# Minibinder mutations against a putative restriction endonuclease domain-containing protein from Nocardioides sp.

Target sequence: MGAVTAARSTEPRLTRADLDAMPDDGRRHELLGGSIIVSPSPGFAHQSVVTSMFRLLDAAVPADLRLLPAPFDVALPSGDVVVPDLLVARLSDFTSRDLPAPPVLVVEVLSPSTRRRDLGEKLAAYRDAGVPHYWVVDPDGPHLLAHRLVDGDYPRTDVGPDDTWATDQPFPVSVTPRDLG

Starting binder, 64 residues: GYFIVIFYYDDEDVDELLQMARRMGRALLLNRGQIKTEADVKKMMNYVSFYDEDGQPVIDIIIN

A model of the two together, with the target as the first chain:
Amino acid sequence: MGAVTAARSTEPRLTRADLDAMPDDGRRHELLGGSIIVSPSPGFAHQSVVTSMFRLLDAAVPADLRLLPAPFDVALPSGDVVVPDLLVARLSDFTSRDLPAPPVLVVEVLSPSTRRRDLGEKLAAYRDAGVPHYWVVDPDGPHLLAHRLVDGDYPRTDVGPDDTWATDQPFPVSVTPRDLG
Amino acid sequence: GYFIVIFYYDDEDVDELLQMARRMGRALLLNRGQIKTEADVKKMMNYVSFYDEDGQPVIDIIIN
Repeated sequence: MGAVTAARSTEPRLTRADLDAMPDDGRRHELLGGSIIVSPSPGFAHQSVVTSMFRLLDAAVPADLRLLPAPFDVALPSGDVVVPDLLVARLSDFTSRDLPAPPVLVVEVLSPSTRRRDLGEKLAAYRDAGVPHYWVVDPDGPHLLAHRLVDGDYPRTDVGPDDTWATDQPFPVSVTPRDLG
Repeated sequence: GYFIVIFYYDDEDVDELLQMARRMGRALLLNRGQIKTEADVKKMMNYVSFYDEDGQPVIDIIIN
């Protein structure tokens, strides 16, 4: 995989400057793998899960970290620019307009149109950027897929709707997926 | 591949989506100093793909 990159022959790769030049159309714009990805505003079910997860994390986040909801740009070392549903990062890493460093935790909430990307290309982008924790919430169920960075891999813990998962990393928190949404 | 990937809801107006894509293409070409004619913007549309809310590609928008 790493030795053979997907063939992006001679087409130009788009940049952060291209992303910043996009018209304000009220949609989410991300830069991933040299392409601009444009997403519509999320629906009620998606936002209900985001809100529940925000409340859960906000109650637990320590003072040296900051939790933010989308929209807020994250500039990864690869040159990718993503807008995660939720991020937690060291307070000292933020600028006034973006986060130019890997977050400590990223949370993405799936929709049918984003599932392949959130479990494929975005997962690889976060792993390769060194994001220690990447959580994906599937509203169907619901259930949580909690990825943790270990030696360049992202082993995953699957948490079912009625299970309570407790972790000390990135900080002490317990999640019961049924309570999200 | 594609430069711009657009996800949209099934009830959105196709003409408005195409106009949005053209504005984005124009902005890219202007930012790079490459726009010369509306033909350049039309060529940029070859690098735009559309996906419906289920994540399925929509050939009719791209081809037409």

The site centered on the target strand S35–S39, which paired with the binder's first strand through backbone hydrogen bonds. The binder's first helix lay against target L14, D18, A21–P23, D25 and R27, while other binder residues reached target P40, S41, S113 and R117.

All structures, and all gains and losses in binding, were computed rather than measured.

## 1. N31->Q + R32->N

N31->Q + R32->N seemed to hurt predicted binding badly. Both original residues had hydrogen-bonded to the target, N31 at D18 and R32 at the R13 backbone, and R32 also formed a salt bridge with target D18. The variant could not be placed reliably, perhaps because neutral asparagine cannot replace that bridge.

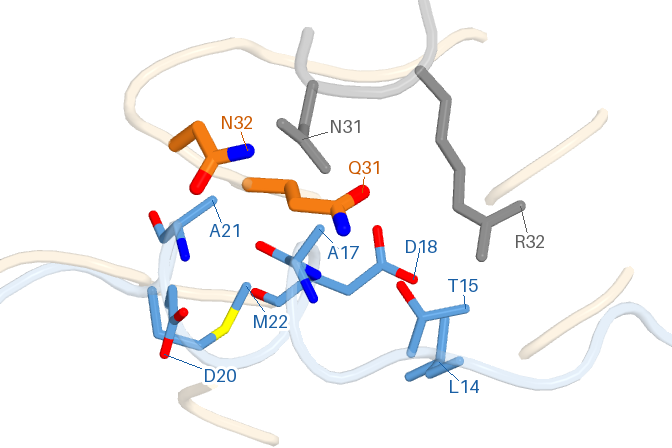
N31->Q + R32->N overlaid on the earlier pose near target D18 and A21, with old side chains gray, new ones orange and target residues blue. Only one of the repeated predictions is pictured each time, with dashes for its possible hydrogen bonds; some don't hold up in repeat predictions, and the text doesn't count them.

## 2. F7->M + A27->I

Modeling suggested that, upon F7->M + A27->I, the binder lost much of its affinity. F7, on the first strand, had rested against target I37, S113 and R117, while helical A27 only grazed target A21–P23. No dependable pose emerged, so losing the ring and adding bulk to the helix both remained possible causes.

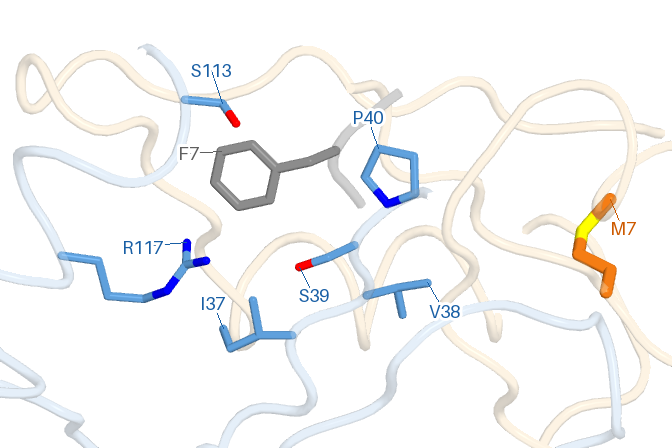
F7->M overlaid on the earlier pose near target I37, S113 and R117.

## 3. F7->G + A27->T

For this binder, F7->G + A27->T was predicted to hinder binding severely, and its placement was uncertain. Glycine leaves no side chain to cover target I37, and it tends to destabilize strands. Threonine, a poorer helix former than alanine, may have contributed.

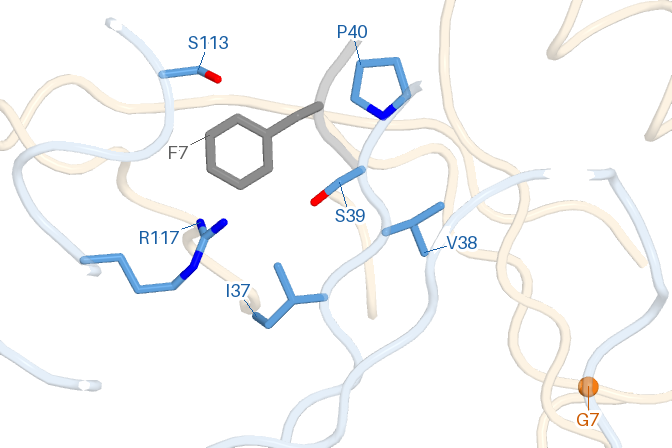
F7->G overlaid on the earlier pose near target I37, V38 and R117.

## 4. F3->W + R32->M

Given F3->W + R32->M, the binder was expected to bind far worse. F3, on the first strand, had lain against target E11, P12 and L14. Tryptophan needs more room, and methionine has no charge to offer target D18, but without a trustworthy pose neither explanation could be checked.

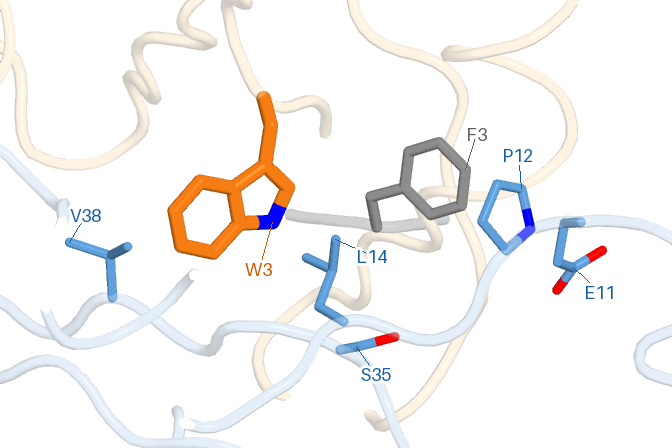
F3->W overlaid on the earlier pose near target E11, P12 and L14.

## 5. G1->T + D54->Y

G1->T + D54->Y appeared very damaging to modeled binding. G1 had made a backbone hydrogen bond to target E11, and loop residue D54 had only brushed target P112 and S113. These light contacts did not explain why the variant lacked a reliable pose.

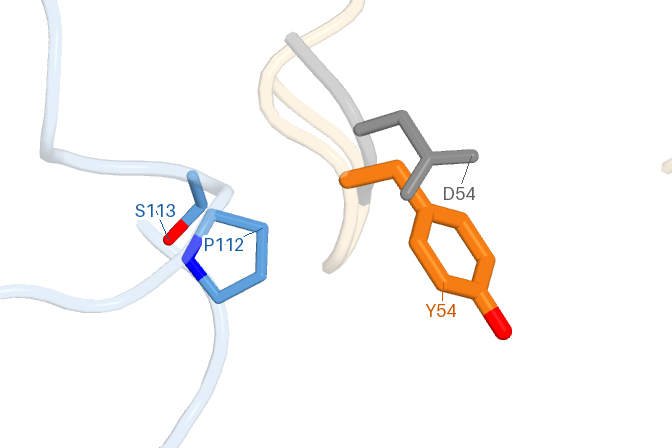
D54->Y beside target P112 and S113.

## 6. V5->I + R23->K

Modeling suggested that the binder gained affinity with V5->I + R23->K. Like valine, I5 touched target I37 and made backbone hydrogen bonds with target I36 and V38. On the helix, K23 stayed at the fringe of target P23. The unchanged contacts left the gain unexplained. This became the best design so far, and both mutations were carried forward.

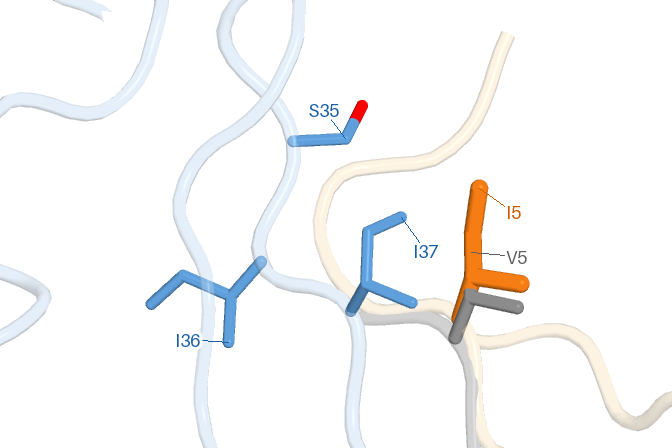
V5->I beside target S35, I36 and I37.

## 7. D52->S + G55->K

D52->S + G55->K was predicted to hinder binding greatly, leaving no credible pose. Both residues had only skimmed the target around S113. They flank a short binder loop, so replacing the flexible glycine may have strained the turn.

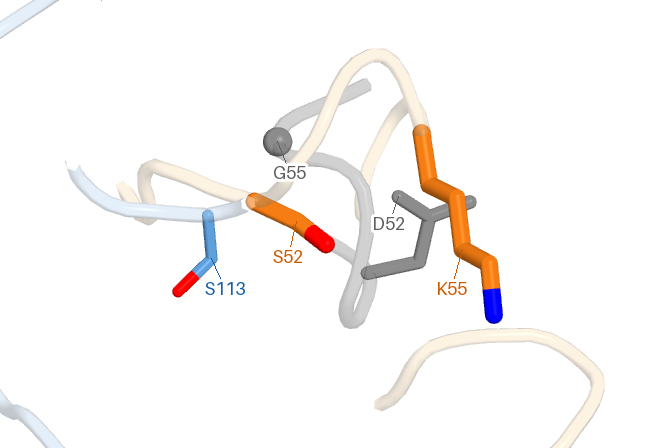
D52->S + G55->K overlaid on the earlier pose near target S113.

## 8. Y9->E + K23->R

With Y9->E + K23->R, the binder was expected to bind much more weakly. In the loop after the first strand, E9 still touched target P40 but lost tyrosine's hydrogen bond to the target S41 backbone. Glutamate cannot donate such a bond, a plausible cause, since the restored R23 remained peripheral.

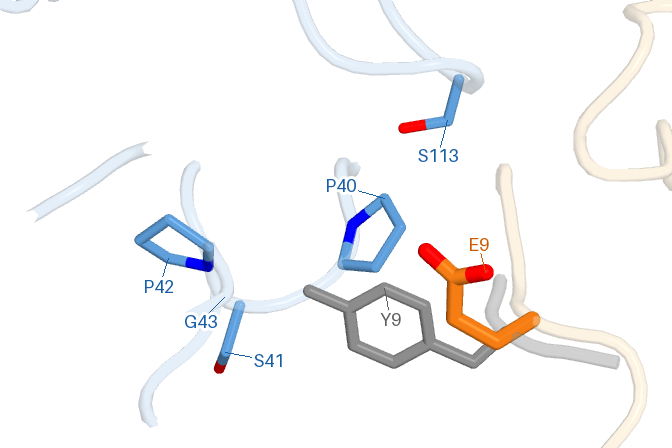
Y9->E beside target P40 and S41.

## 9. F3->T + Y47->E

F3->T + Y47->E seemed to cut predicted affinity sharply. T3 hydrogen-bonded to target S35 and I36 through backbone contacts but gave up the ring's packing. On the second strand, Y47 had touched and hydrogen-bonded to target E11, whereas E47 put a negative charge beside it, probably causing repulsion. Binder L28 also lost contact with target M22.

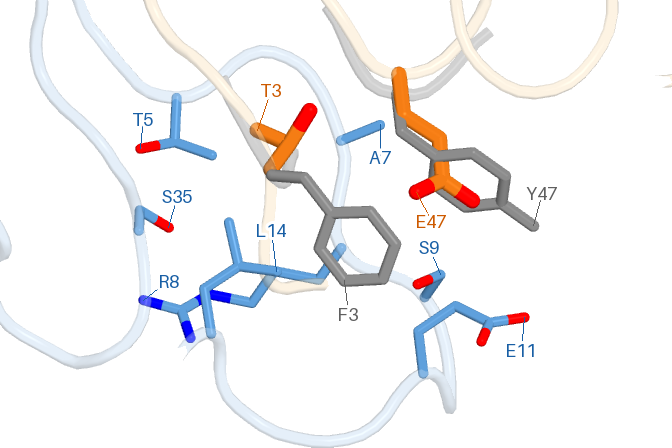
F3->T + Y47->E near target E11, L14 and S35.

## 10. Y2->D + M20->F

Modeling indicated a steep loss of affinity upon Y2->D + M20->F, with no well-defined pose. Y2 had made backbone hydrogen bonds to target R8 and S35, and helical M20 had nestled against target D25 and R27. Aspartate suits strands poorly, and a rigid ring may not fit where methionine did.

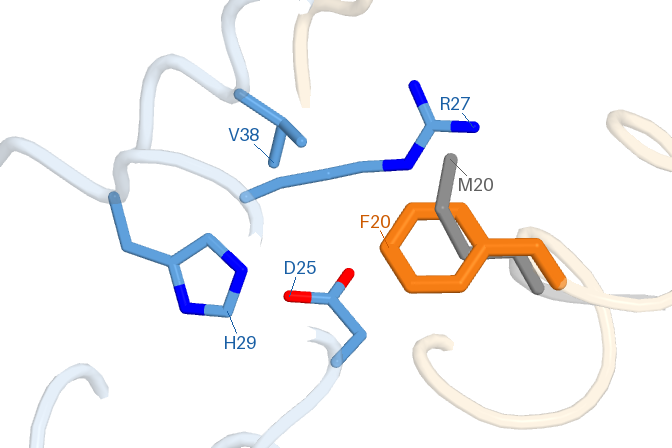
M20->F near target D25, R27 and H29.

## 11. F3->D + G55->A

For this binder, F3->D + G55->A was computed to be a major hindrance, and the pose was unresolved. Aspartate may have weakened the strand pairing with target I36 or repelled target E11. The glycine near target S113 was also replaced again, so the cause was ambiguous.

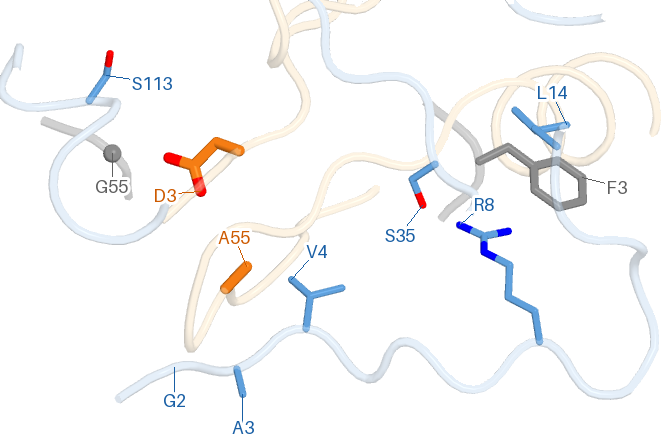
F3->D + G55->A overlaid on the earlier pose near target L14, S35 and S113.

## 12. F3->V + E12->D

Given F3->V + E12->D, the binder was likely to bind far worse in the model. The pose shifted, and V3 touched target R8 instead of pairing with target I36. Loop residue E12 had formed a salt bridge with target R27, which the shorter aspartate apparently could not reach. Binder F7 and L28 also lost target R117 and M22, respectively.

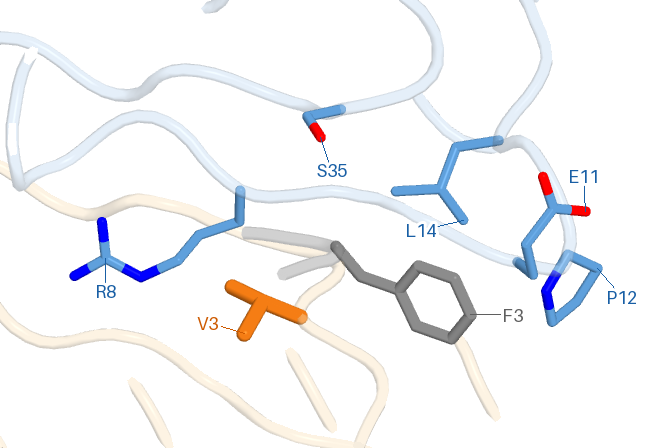
F3->V near target R8, L14 and S35.

## 13. N31->R + E53->A

N31->R + E53->A seemed highly detrimental to predicted binding and gave no convincing pose. E53 had bonded to target S113 through its backbone, which alanine retains. That hinted at position 31, where compact asparagine may fit between target D18 and A21 better than longer side chains.

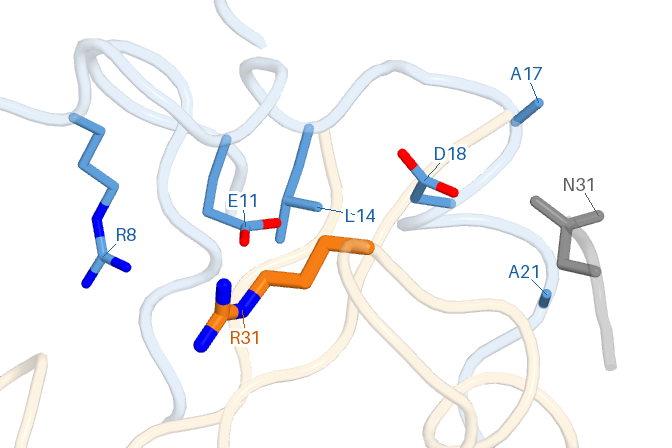
N31->R overlaid on the earlier pose near target D18 and A21.

## 14. F3->R + Y9->K

Modeling suggested that F3->R + Y9->K raised affinity. K9 kept both the contact with target P40 and the hydrogen bond to the target S41 backbone, consistent with a need for a donor there. R3 lost the ring's packing but stayed paired with target I36.

Elsewhere, binder Y2, I4 and E53 gained contacts with target P12, I36 and R116, respectively, which may have outweighed binder L28 losing target M22. Both mutations entered the best design so far, though neither could be credited alone.

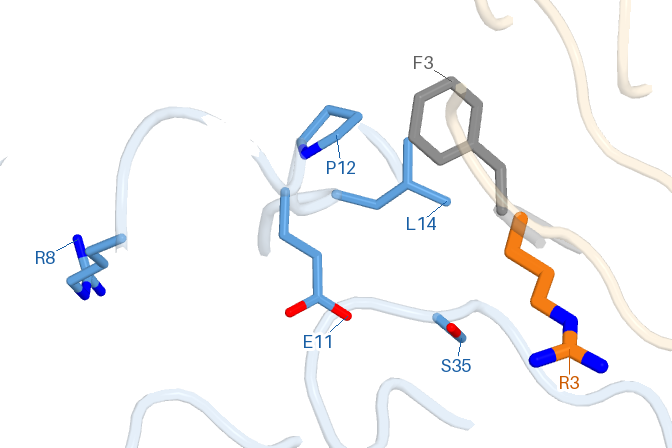
F3->R near target E11, P12, L14 and S35.

## 15. I5->V + S49->V

I5->V + S49->V was predicted to help binding greatly. The restored V5 made the same contacts as isoleucine, and position 49 had no lasting target contact before or after. Valine favors strands, so V49 may have steadied the binder's second strand.

Binder R3 now leaned on target S35, and binder A27 on target A21. Binder N31 traded its contact with A21 for a hydrogen bond to the target A17 backbone. Both mutations were kept in the best design so far.

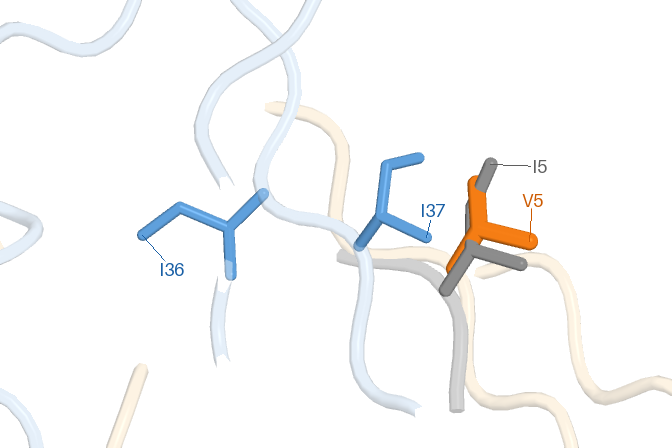
I5->V beside target I36 and I37.

## 16. Y2->L + F7->M

With Y2->L + F7->M, the binder was expected to bind far less well. L2 kept tyrosine's contacts with target P12 and L14 and added target R13. M7 stayed paired with target V38, but its side chain left target I37 and R117 for S39 and S113, suggesting that the ring filled this spot better. The contacts just gained by binder R3, A27 and N31 also disappeared, and N31 returned to target A21.

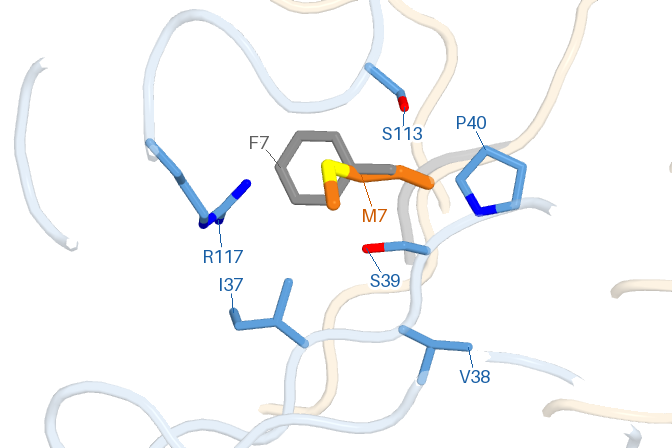
F7->M near target I37, S39, S113 and R117.

## 17. F7->L + K9->Y

F7->L + K9->Y appeared to hurt modeled binding heavily, and the binder could not be positioned with confidence. Tyrosine at position 9 had previously made the same contacts as lysine. Leucine was therefore the likelier cause, perhaps lacking the ring's flat face for target I37 and R117.

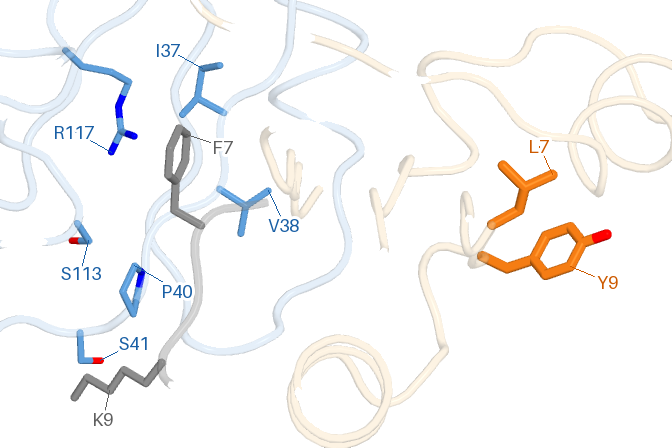
F7->L + K9->Y overlaid on the earlier pose near target I37, P40, S41 and R117.

## 18. E12->S + R32->P

Modeling pointed to a large drop in affinity upon E12->S + R32->P, with no reliable pose. The mutations removed the charges that had paired with target R27 and D18, and proline may also have distorted the binder's helix.

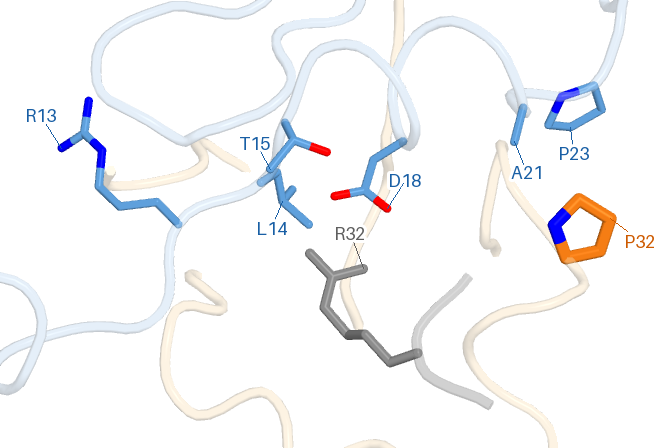
R32->P overlaid on the earlier pose near target R13, L14 and D18.

## The best design and what the target wants

Design 15 was the best overall, with a confidently modeled interface and far better predicted binding than the start. It carried F3->R + Y9->K + R23->K + S49->V.

Final sequence: GYRIVIFYKDDEDVDELLQMARKMGRALLLNRGQIKTEADVKKMMNYVVFYDEDGQPVIDIIIN

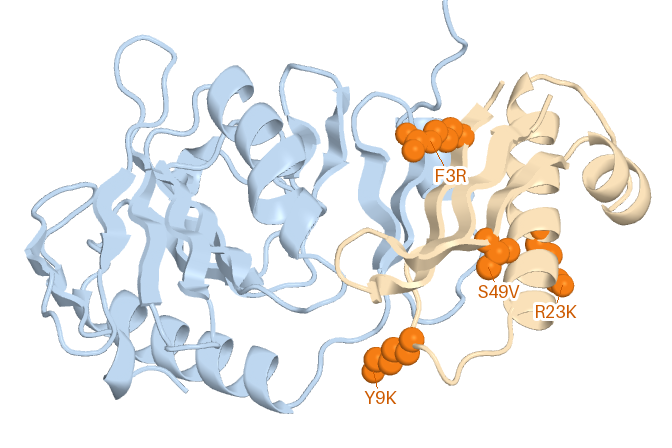
The final complex, with the target pale blue, the binder pale orange and side chains that differ from the start as orange spheres.

Mutations were always paired, so preferences at single positions remained inferences. The predictions favored a binder strand hydrogen-bonded through positions 3, 5 and 7 to target I36 and V38. That strand did best with valine at 5 and phenylalanine at 7 against target I37, and with arginine at 3. Just beyond it, position 9 suited a long hydrogen-bond donor reaching over target P40 to S41.

Along the binder's helix, M20, M24, A27 and L28 supplied nonpolar packing. The polar anchors were binder N31 and R32 at target D18, binder E12 at target R27, and binder E53 and D54 in salt bridges with target R116.

The predictions disfavored designs that replaced binder F7, N31 or G55, broke the salt bridges of binder E12 or R32, removed the donor at position 9, or placed an acidic side chain beside target E11.